The binder covered a patch of the Salmonella enterica DUF4430 domain-containing protein made up of an exposed strand, the loops around it and a neighbouring, partly hydrophobic stretch near the C-terminus. It was a nanobody of 123 residues, numbered here sequentially rather than by an antibody scheme.

Target: MKRATVIVLIFLFIGKCNGTQFNDIYKVCNIEHINNIEIIYYPVYINTYTAMSDKELQLRYIYKLEIINIRESPEYGEILKMLNIKYVNGNKKSDIRWGVRISSEDNKFCQLYFDGFGKYGKINDTNVSFEKNNIIEWVRKKAPLFVEYDNLLSG

Starting binder: DVQLVESGGGLVQPGGSLRLSCAASGFTFSDYAMGWFRQAPGKEREFIGGIGPSGHIRYYAVSVKGRFTISRDNSKNTLYLQMNSLRPEDTAVYYCAARRGRLSSREERYTYWGQGTLVTVSS

The predicted pose of the binder on its target:
Amino acid sequence: MKRATVIVLIFLFIGKCNGTQFNDIYKVCNIEHINNIEIIYYPVYINTYTAMSDKELQLRYIYKLEIINIRESPEYGEILKMLNIKYVNGNKKSDIRWGVRISSEDNKFCQLYFDGFGKYGKINDTNVSFEKNNIIEWVRKKAPLFVEYDNLLSG
Amino acid sequence: DVQLVESGGGLVQPGGSLRLSCAASGFTFSDYAMGWFRQAPGKEREFIGGIGPSGHIRYYAVSVKGRFTISRDNSKNTLYLQMNSLRPEDTAVYYCAARRGRLSSREERYTYWGQGTLVTVSS
């Protein structure tokens, strides 16, 4: 039967019918020359009356994590894996809970914002939808402090 | 024997700066995440920030947002807290604490504790 061939062709057509292209942050955030990362977070378990904007997050964040001298860090390889972020341009407004500022040695930086699930947000004032975003998972592994209130971990 | 000894506390005017040190001995300092805690009179002890074993990952509580900097020198087995723009509500006994591996904001997760150093912010 040729149903598998039809399914494959349907996937290809569906996957390309809206012309979506995936970008990554390596060039726009100058990852080759990365120096520091600042991560700010407003916990999703704290309800807000309206969706939080990027500007509100900068004023109200509860937690801040810094990663400094990244190129000298024993975790440099893991940080590069975390920054393998894929996205498409998009229009969906979202409840911003995370902010990530990536700074490089050549005085460039880029600013990421995203919702509590890492799906929708901004890169440098452009609305985006993240196809791949492993920052939250990395933070949970390396600095569980951010999530200790979210799921009330006992240890 | 394990020891953590804080120093550098004292009396300082509002808006002033102070640098605390925490000298560690008796364990492999570079294997431990370090935390700073403080306890104001009549209040529960509060986590104010921490630093990972290698010194590359730092965390700060909102109460000290933008005013305090945590650092460590693993060659000297010393943890530091630089406090700027001090306010009267920063008056407390400051403690350093050590936990093997990852950072935590929960004081019960820390194995070793210093005896504390008093910081008084008063005009």

At the start, binder H56, R58 and Y60 formed backbone hydrogen bonds with target I68, E66 and K64, while CDR3 lay against target L145 and E148. Each design made swaps in the best sequence so far, called the parent. Every structure and binding effect described here was computed, not measured.

## Design 1: Y59L

Binder Y59, in CDR2, rested against target Y63 and L145. Y59L was predicted to benefit binding, and the design became the parent. Leucine kept both contacts and added target L65, suggesting that a smaller aliphatic side chain fitted this hydrophobic patch better.

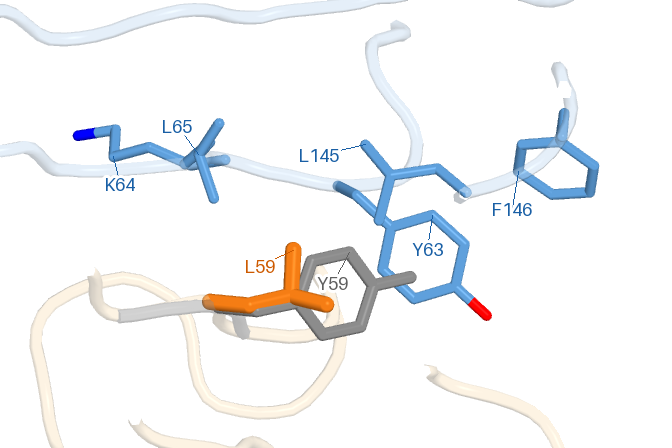
Y59L beside target Y63, L65 and L145, with the old side chain gray, the new one orange and target residues blue. Each close-up shows one of several predicted models, with close polar atoms joined by dashes; the discussion ignores those that don't recur across predictions.

## Design 2: H56L+I57R+L59T+S105I

Binder H56 lay against target N69, E72 and S73, and I57 against target L65 and W138. Binder L59 occupied the hydrophobic patch, and S105 grazed target Y63. The swaps left a far weaker predicted binder and were dropped. R57 formed a salt bridge with target E75 but left W138, T59 lost target L65, and L56 and I105 found new contacts. Making two hydrophobic positions polar may have outweighed the gains.

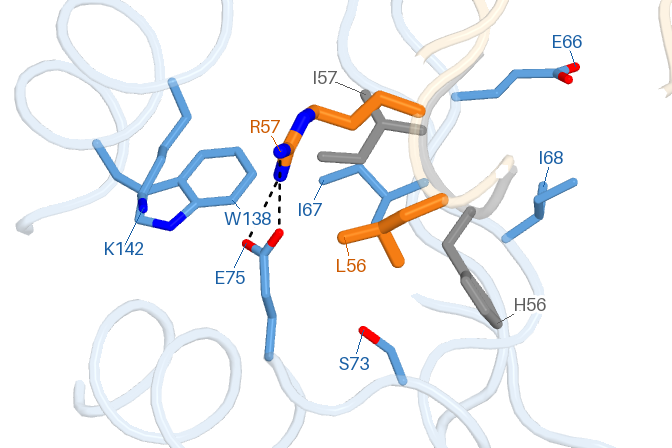
H56L+I57R with target I67, S73, E75 and W138.

## Design 3: H56V+S105F+R106V

Binder H56 sat on the target's N69 to S73 stretch, while S105 and R106 brushed target Y63 and E148. Modelled binding was severely impaired, so the parent stayed. V56 kept its backbone bond but lost target N69 and E72, and binder S54 left target P74. F105 and V106 both reached target V147, apparently without compensating.

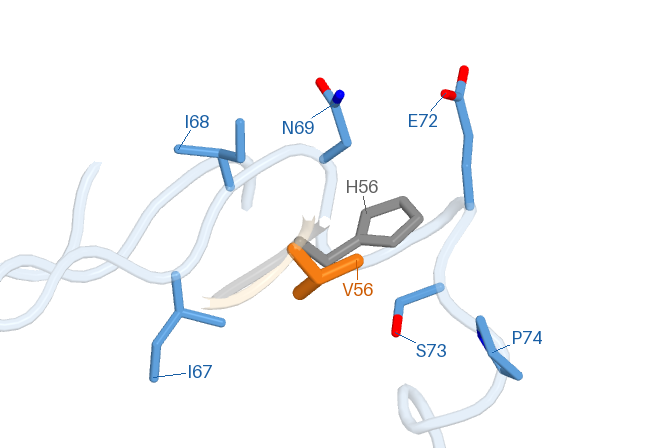
H56V with target N69, E72, S73 and P74.

## Design 4: L103D+S105R+R106N+R109L

In CDR3, L103 skimmed target K142 to P144, S105 and R106 made only glancing contacts, and R109 had no regular partner. These swaps hindered predicted binding and were discarded. None of the new residues held a contact, and the pose shifted, breaking binder R58's salt bridge to target E66. Loosely engaged loop residues may still have helped position the binder.

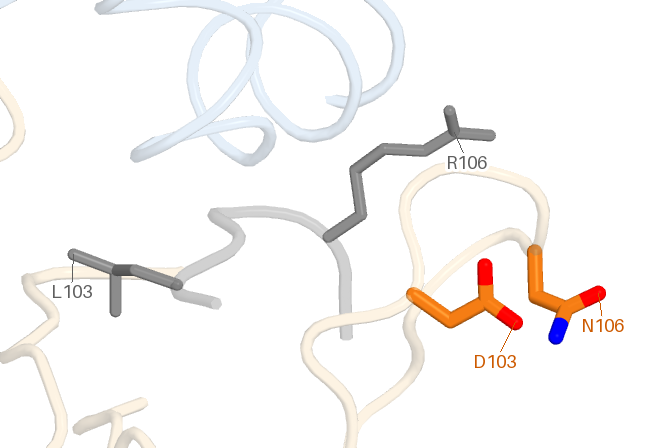
R106N+L103D, with the old binder laid onto the new pose and no target residue near enough to draw.

## Design 5: R58Y+R102Q+S104K+S105V

Binder R58 paired with target E66, R102 and S104 hydrogen-bonded to target K141 and E148, and S105 grazed target Y63. Computed binding was worse than that of the parent, which was kept. Those polar links disappeared, probably costing more than V105 gained against target Y63 and L145.

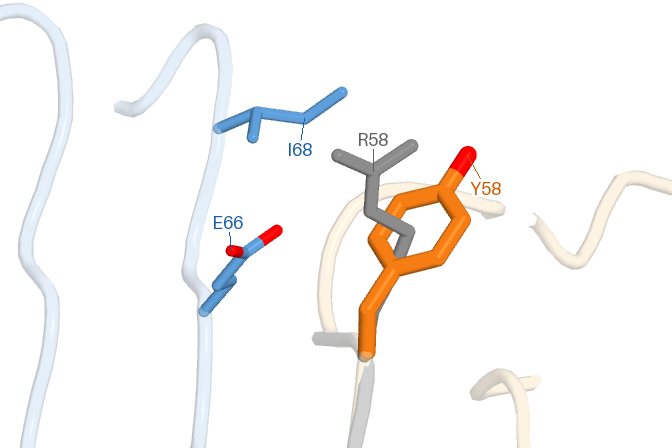
R58Y with target E66 and I68.

## Design 6: R58L+L59I+R99G+S105P

Binder R58 touched target E66 and I68, and L59 the hydrophobic patch; R99 had no lasting contact and S105 very little. The combination was beneficial in the prediction and became the parent. L58 gave up the salt bridge but stayed on target I68, I59 retained target Y63, and P105 settled on target Y63 and L145. Proline may have stiffened CDR3 while adding packing, though no swap was isolated.

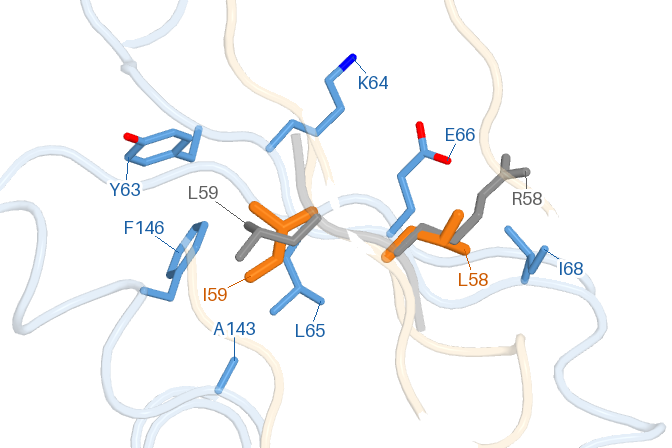
L59I+R58L with target Y63, L65, E66 and I68.

## Design 7: G101S+R102Q+R106G

Binder R102 lay along target K141, K142 and P144, while G101 and R106 had no consistent partners. The swaps were predicted to improve on the parent and were carried forward. Q102 hydrogen-bonded to the backbone of target K141 and kept P144; S101 and G106 stayed unengaged. Removing positive charge near target lysines may have contributed.

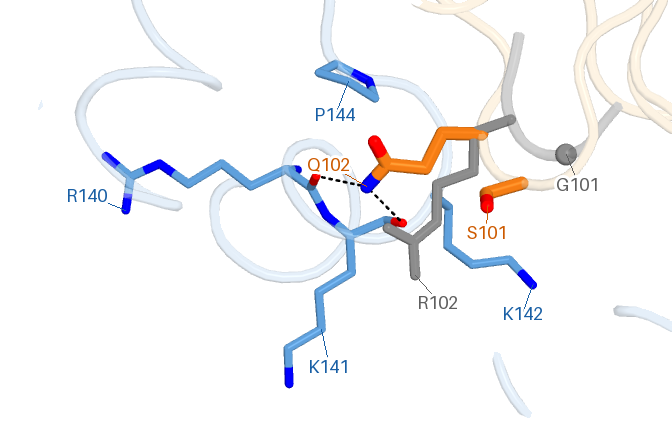
R102Q+G101S with target K141, K142 and P144.

## Design 8: P105K

Binder P105 rested on target Y63 and L145. Swapping in lysine gave a weaker predicted binder, so proline stayed. K105 touched the same residues, which suggests that the cost came from a looser loop or a charge on a hydrophobic surface.

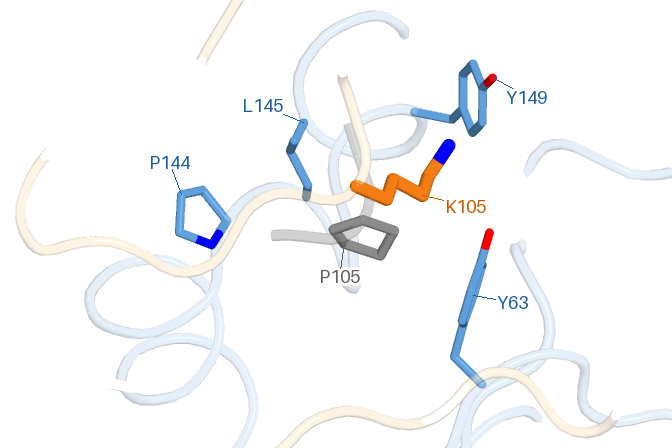
P105K with target Y63 and L145.

## Design 9: L58R+R100Y+P105G

Binder L58 leaned on target I68 and P105 on target Y63 and L145, while R100 made no stable contact. Predicted binding was impaired, and the parent remained. R58 restored the salt bridge to target E66, Y100 found no partner, and G105 only skimmed the surface. Losing proline's packing and rigidity plausibly outweighed the recovered charge pair.

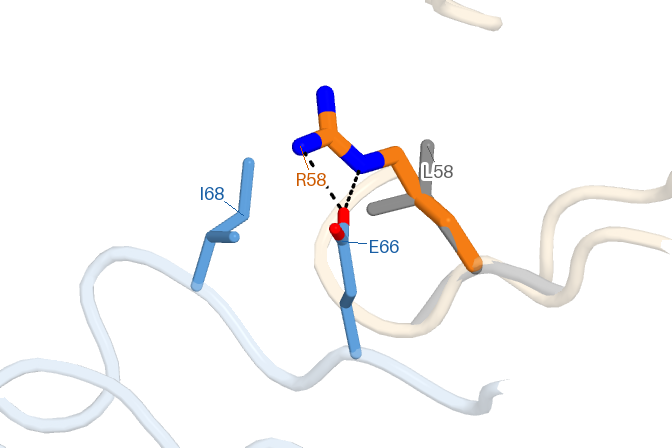
L58R with target E66 and I68.

## Design 10: I59Y

In the parent, binder I59 contacted target Y63 and L145. Restoring tyrosine greatly hindered modelled binding, and the swap was dropped. Y59 exchanged target L145 for F146, while binder framework residues F47 and A61 lost target Y63, and binder V62 lost target Y61. The bulky ring probably disturbed the surrounding fit, consistent with design 1.

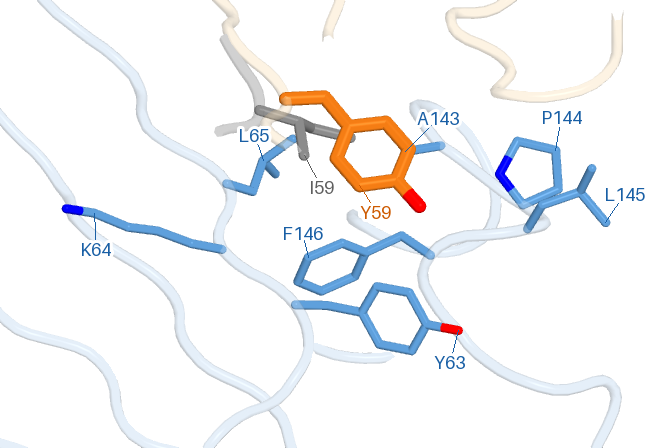
I59Y with target Y63, L145 and F146.

## Design 11: L58A

Binder L58 bonded to the backbone of target E66 and covered I68. With alanine, computed binding fell below the parent's, so leucine was retained. The backbone bond survived but the contact with target I68 did not, suggesting that side-chain reach mattered here.

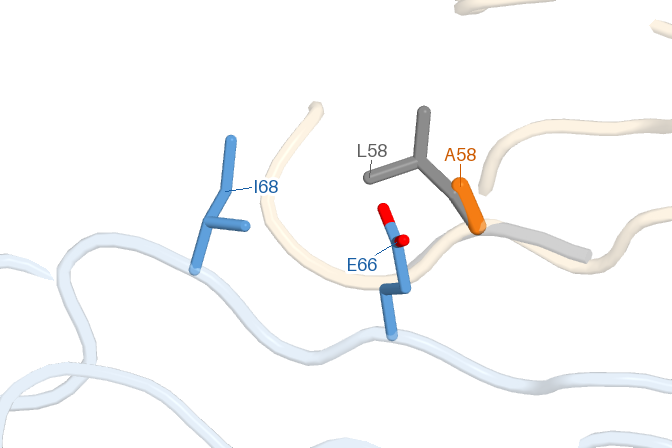
L58A with target E66 and I68.

## Design 12: G106L

Binder G106 had no persistent contact. G106L was inconsequential for predicted binding, and the parent was unchanged. Leucine reached target V147, but this contact was perhaps too peripheral to matter.

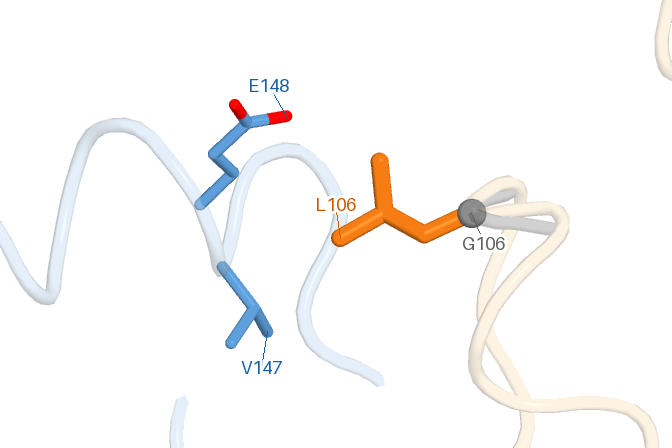
G106L with target V147 and E148.

## Design 13: S54G+L58R+Q102R+P105G

Binder S54 and Q102 hydrogen-bonded to target E75 and K141, while L58 and P105 covered target I68, Y63 and L145. The set was predicted to be highly detrimental and was discarded. Both hydrogen bonds vanished, as did most packing at binder position 105. The salt bridge from R58 to target E66 seemingly could not offset these scattered losses.

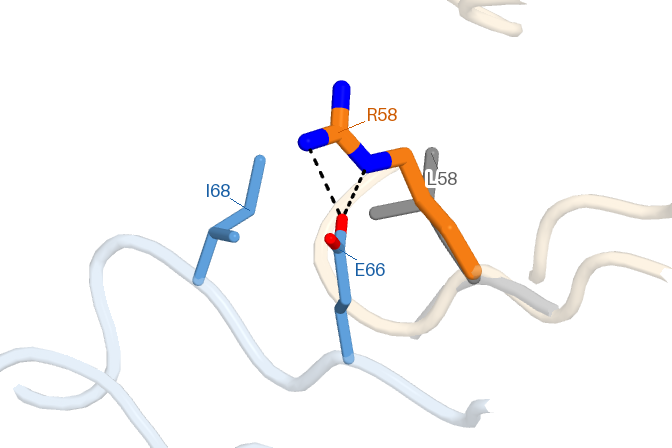
L58R with target E66 and I68.

## Design 14: I59Y+E107P+R109S

Binder I59 sat on target Y63 and L145, E107 was unengaged, and R109 brushed target P144, D150 and N151. The swaps produced a much weaker binder in the model and were not kept. Y59 spread onto target L65, A143 and F146 but lost L145; P107 and S109 held no contacts. Given design 10, tyrosine alone could account for the decline.

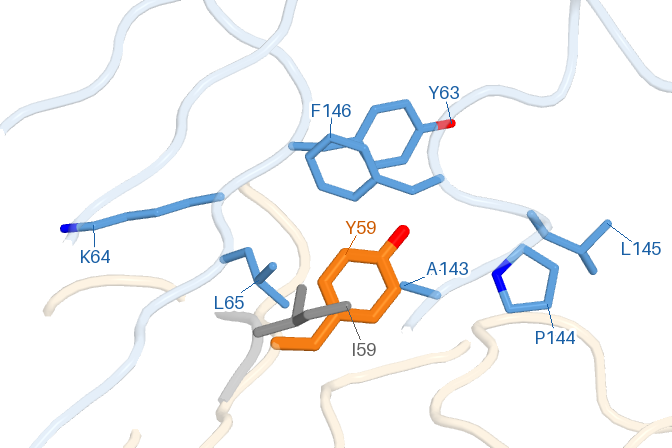
I59Y with target Y63, L65, A143 and F146.

## Design 15: L58D+L103I+R109N

Binder L58 covered target I68, and L103 and R109 lightly touched the region around target P144. Expected binding was sharply impaired, leaving the parent in place. D58 lost target I68 and put a negative charge beside target E66. Repulsion and lost packing probably outweighed the backbone bond from I103 to target K142.

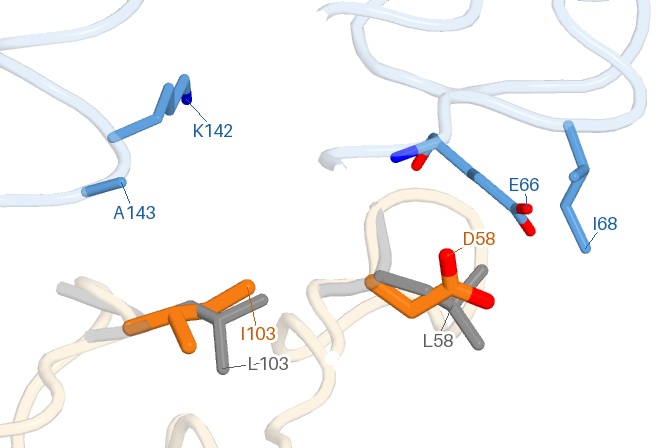
L58D+L103I with target E66, I68, K142 and A143.

## Design 16: H56V+P105R+G106I+R109K

Binder H56 hydrogen-bonded to the backbone of target I68 and N69, and P105 lay on target Y63 and L145; G106 and R109 had little or no contact. The swaps strongly hindered predicted binding and were dropped. V56 lost target N69 and E72, although R105 and I106 reached target Y149 and E148. As in design 3, binder S54 also left target P74, hinting that histidine helped seat this end of CDR2.

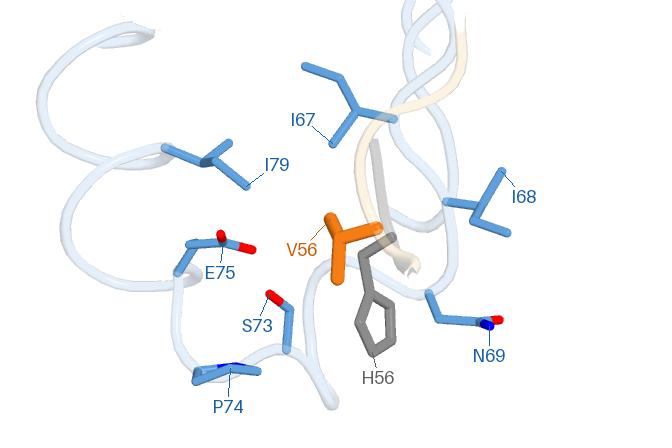
H56V with target I68, N69, S73 and P74.

## Design 17: P105F

Binder P105 spanned target Y63 and L145. With phenylalanine, modelled binding was worse than the parent's, and proline remained. F105 kept both partners and added target F146, but binder V62 lost target Y61. The larger ring may have disturbed the fit, and it lacked proline's backbone constraint.

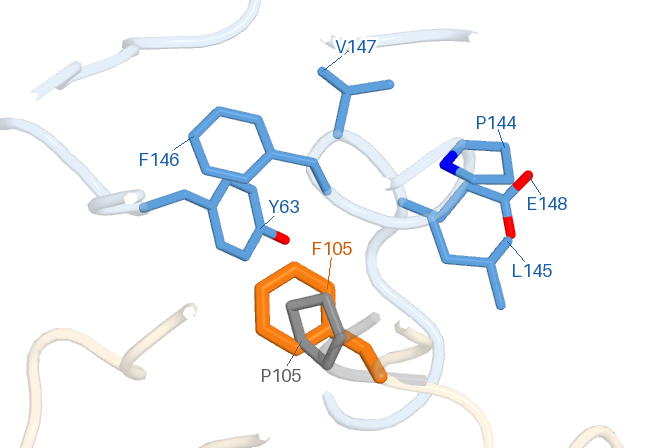
P105F with target Y63, L145 and F146.

## The resulting binder

The best overall was design 7, predicted to bind far better than the start, with a confidently modelled interface. It carried R58L+Y59I+R99G+G101S+R102Q+S105P+R106G.

Final binder: DVQLVESGGGLVQPGGSLRLSCAASGFTFSDYAMGWFRQAPGKEREFIGGIGPSGHILIYAVSVKGRFTISRDNSKNTLYLQMNSLRPEDTAVYYCAAGRSQLSPGEERYTYWGQGTLVTVSS

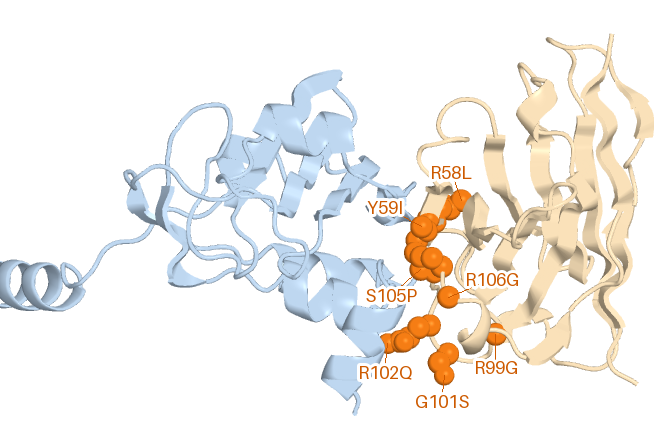
The final complex, with the target pale blue, the binder pale orange and side chains that differ from the start as orange spheres.

The predictions favored a binder that paired its backbone with the target strand and its flanks through positions 56, 58, 60 and 62, then covered the nearby hydrophobic surface with compact side chains. Single swaps gave the firmest support: leucine or isoleucine over tyrosine at 59 and proline at 105, both facing target Y63 and L145, and leucine over alanine at 58 to reach target I68. Hydrogen-bonding side chains at binder S54, H56 and Q102 also appeared favorable, though they were changed only in combinations.

The predictions argued against tyrosine at 59 and lysine or phenylalanine at 105. With less certainty, they also disfavored glycine at 105, aliphatic replacements for H56, arginine in place of the hydrophobic I57, and an acid at 58 beside target E66. A salt bridge to that glutamate was dispensable, and extra hydrophobic contact from binder position 106 brought no predicted gain.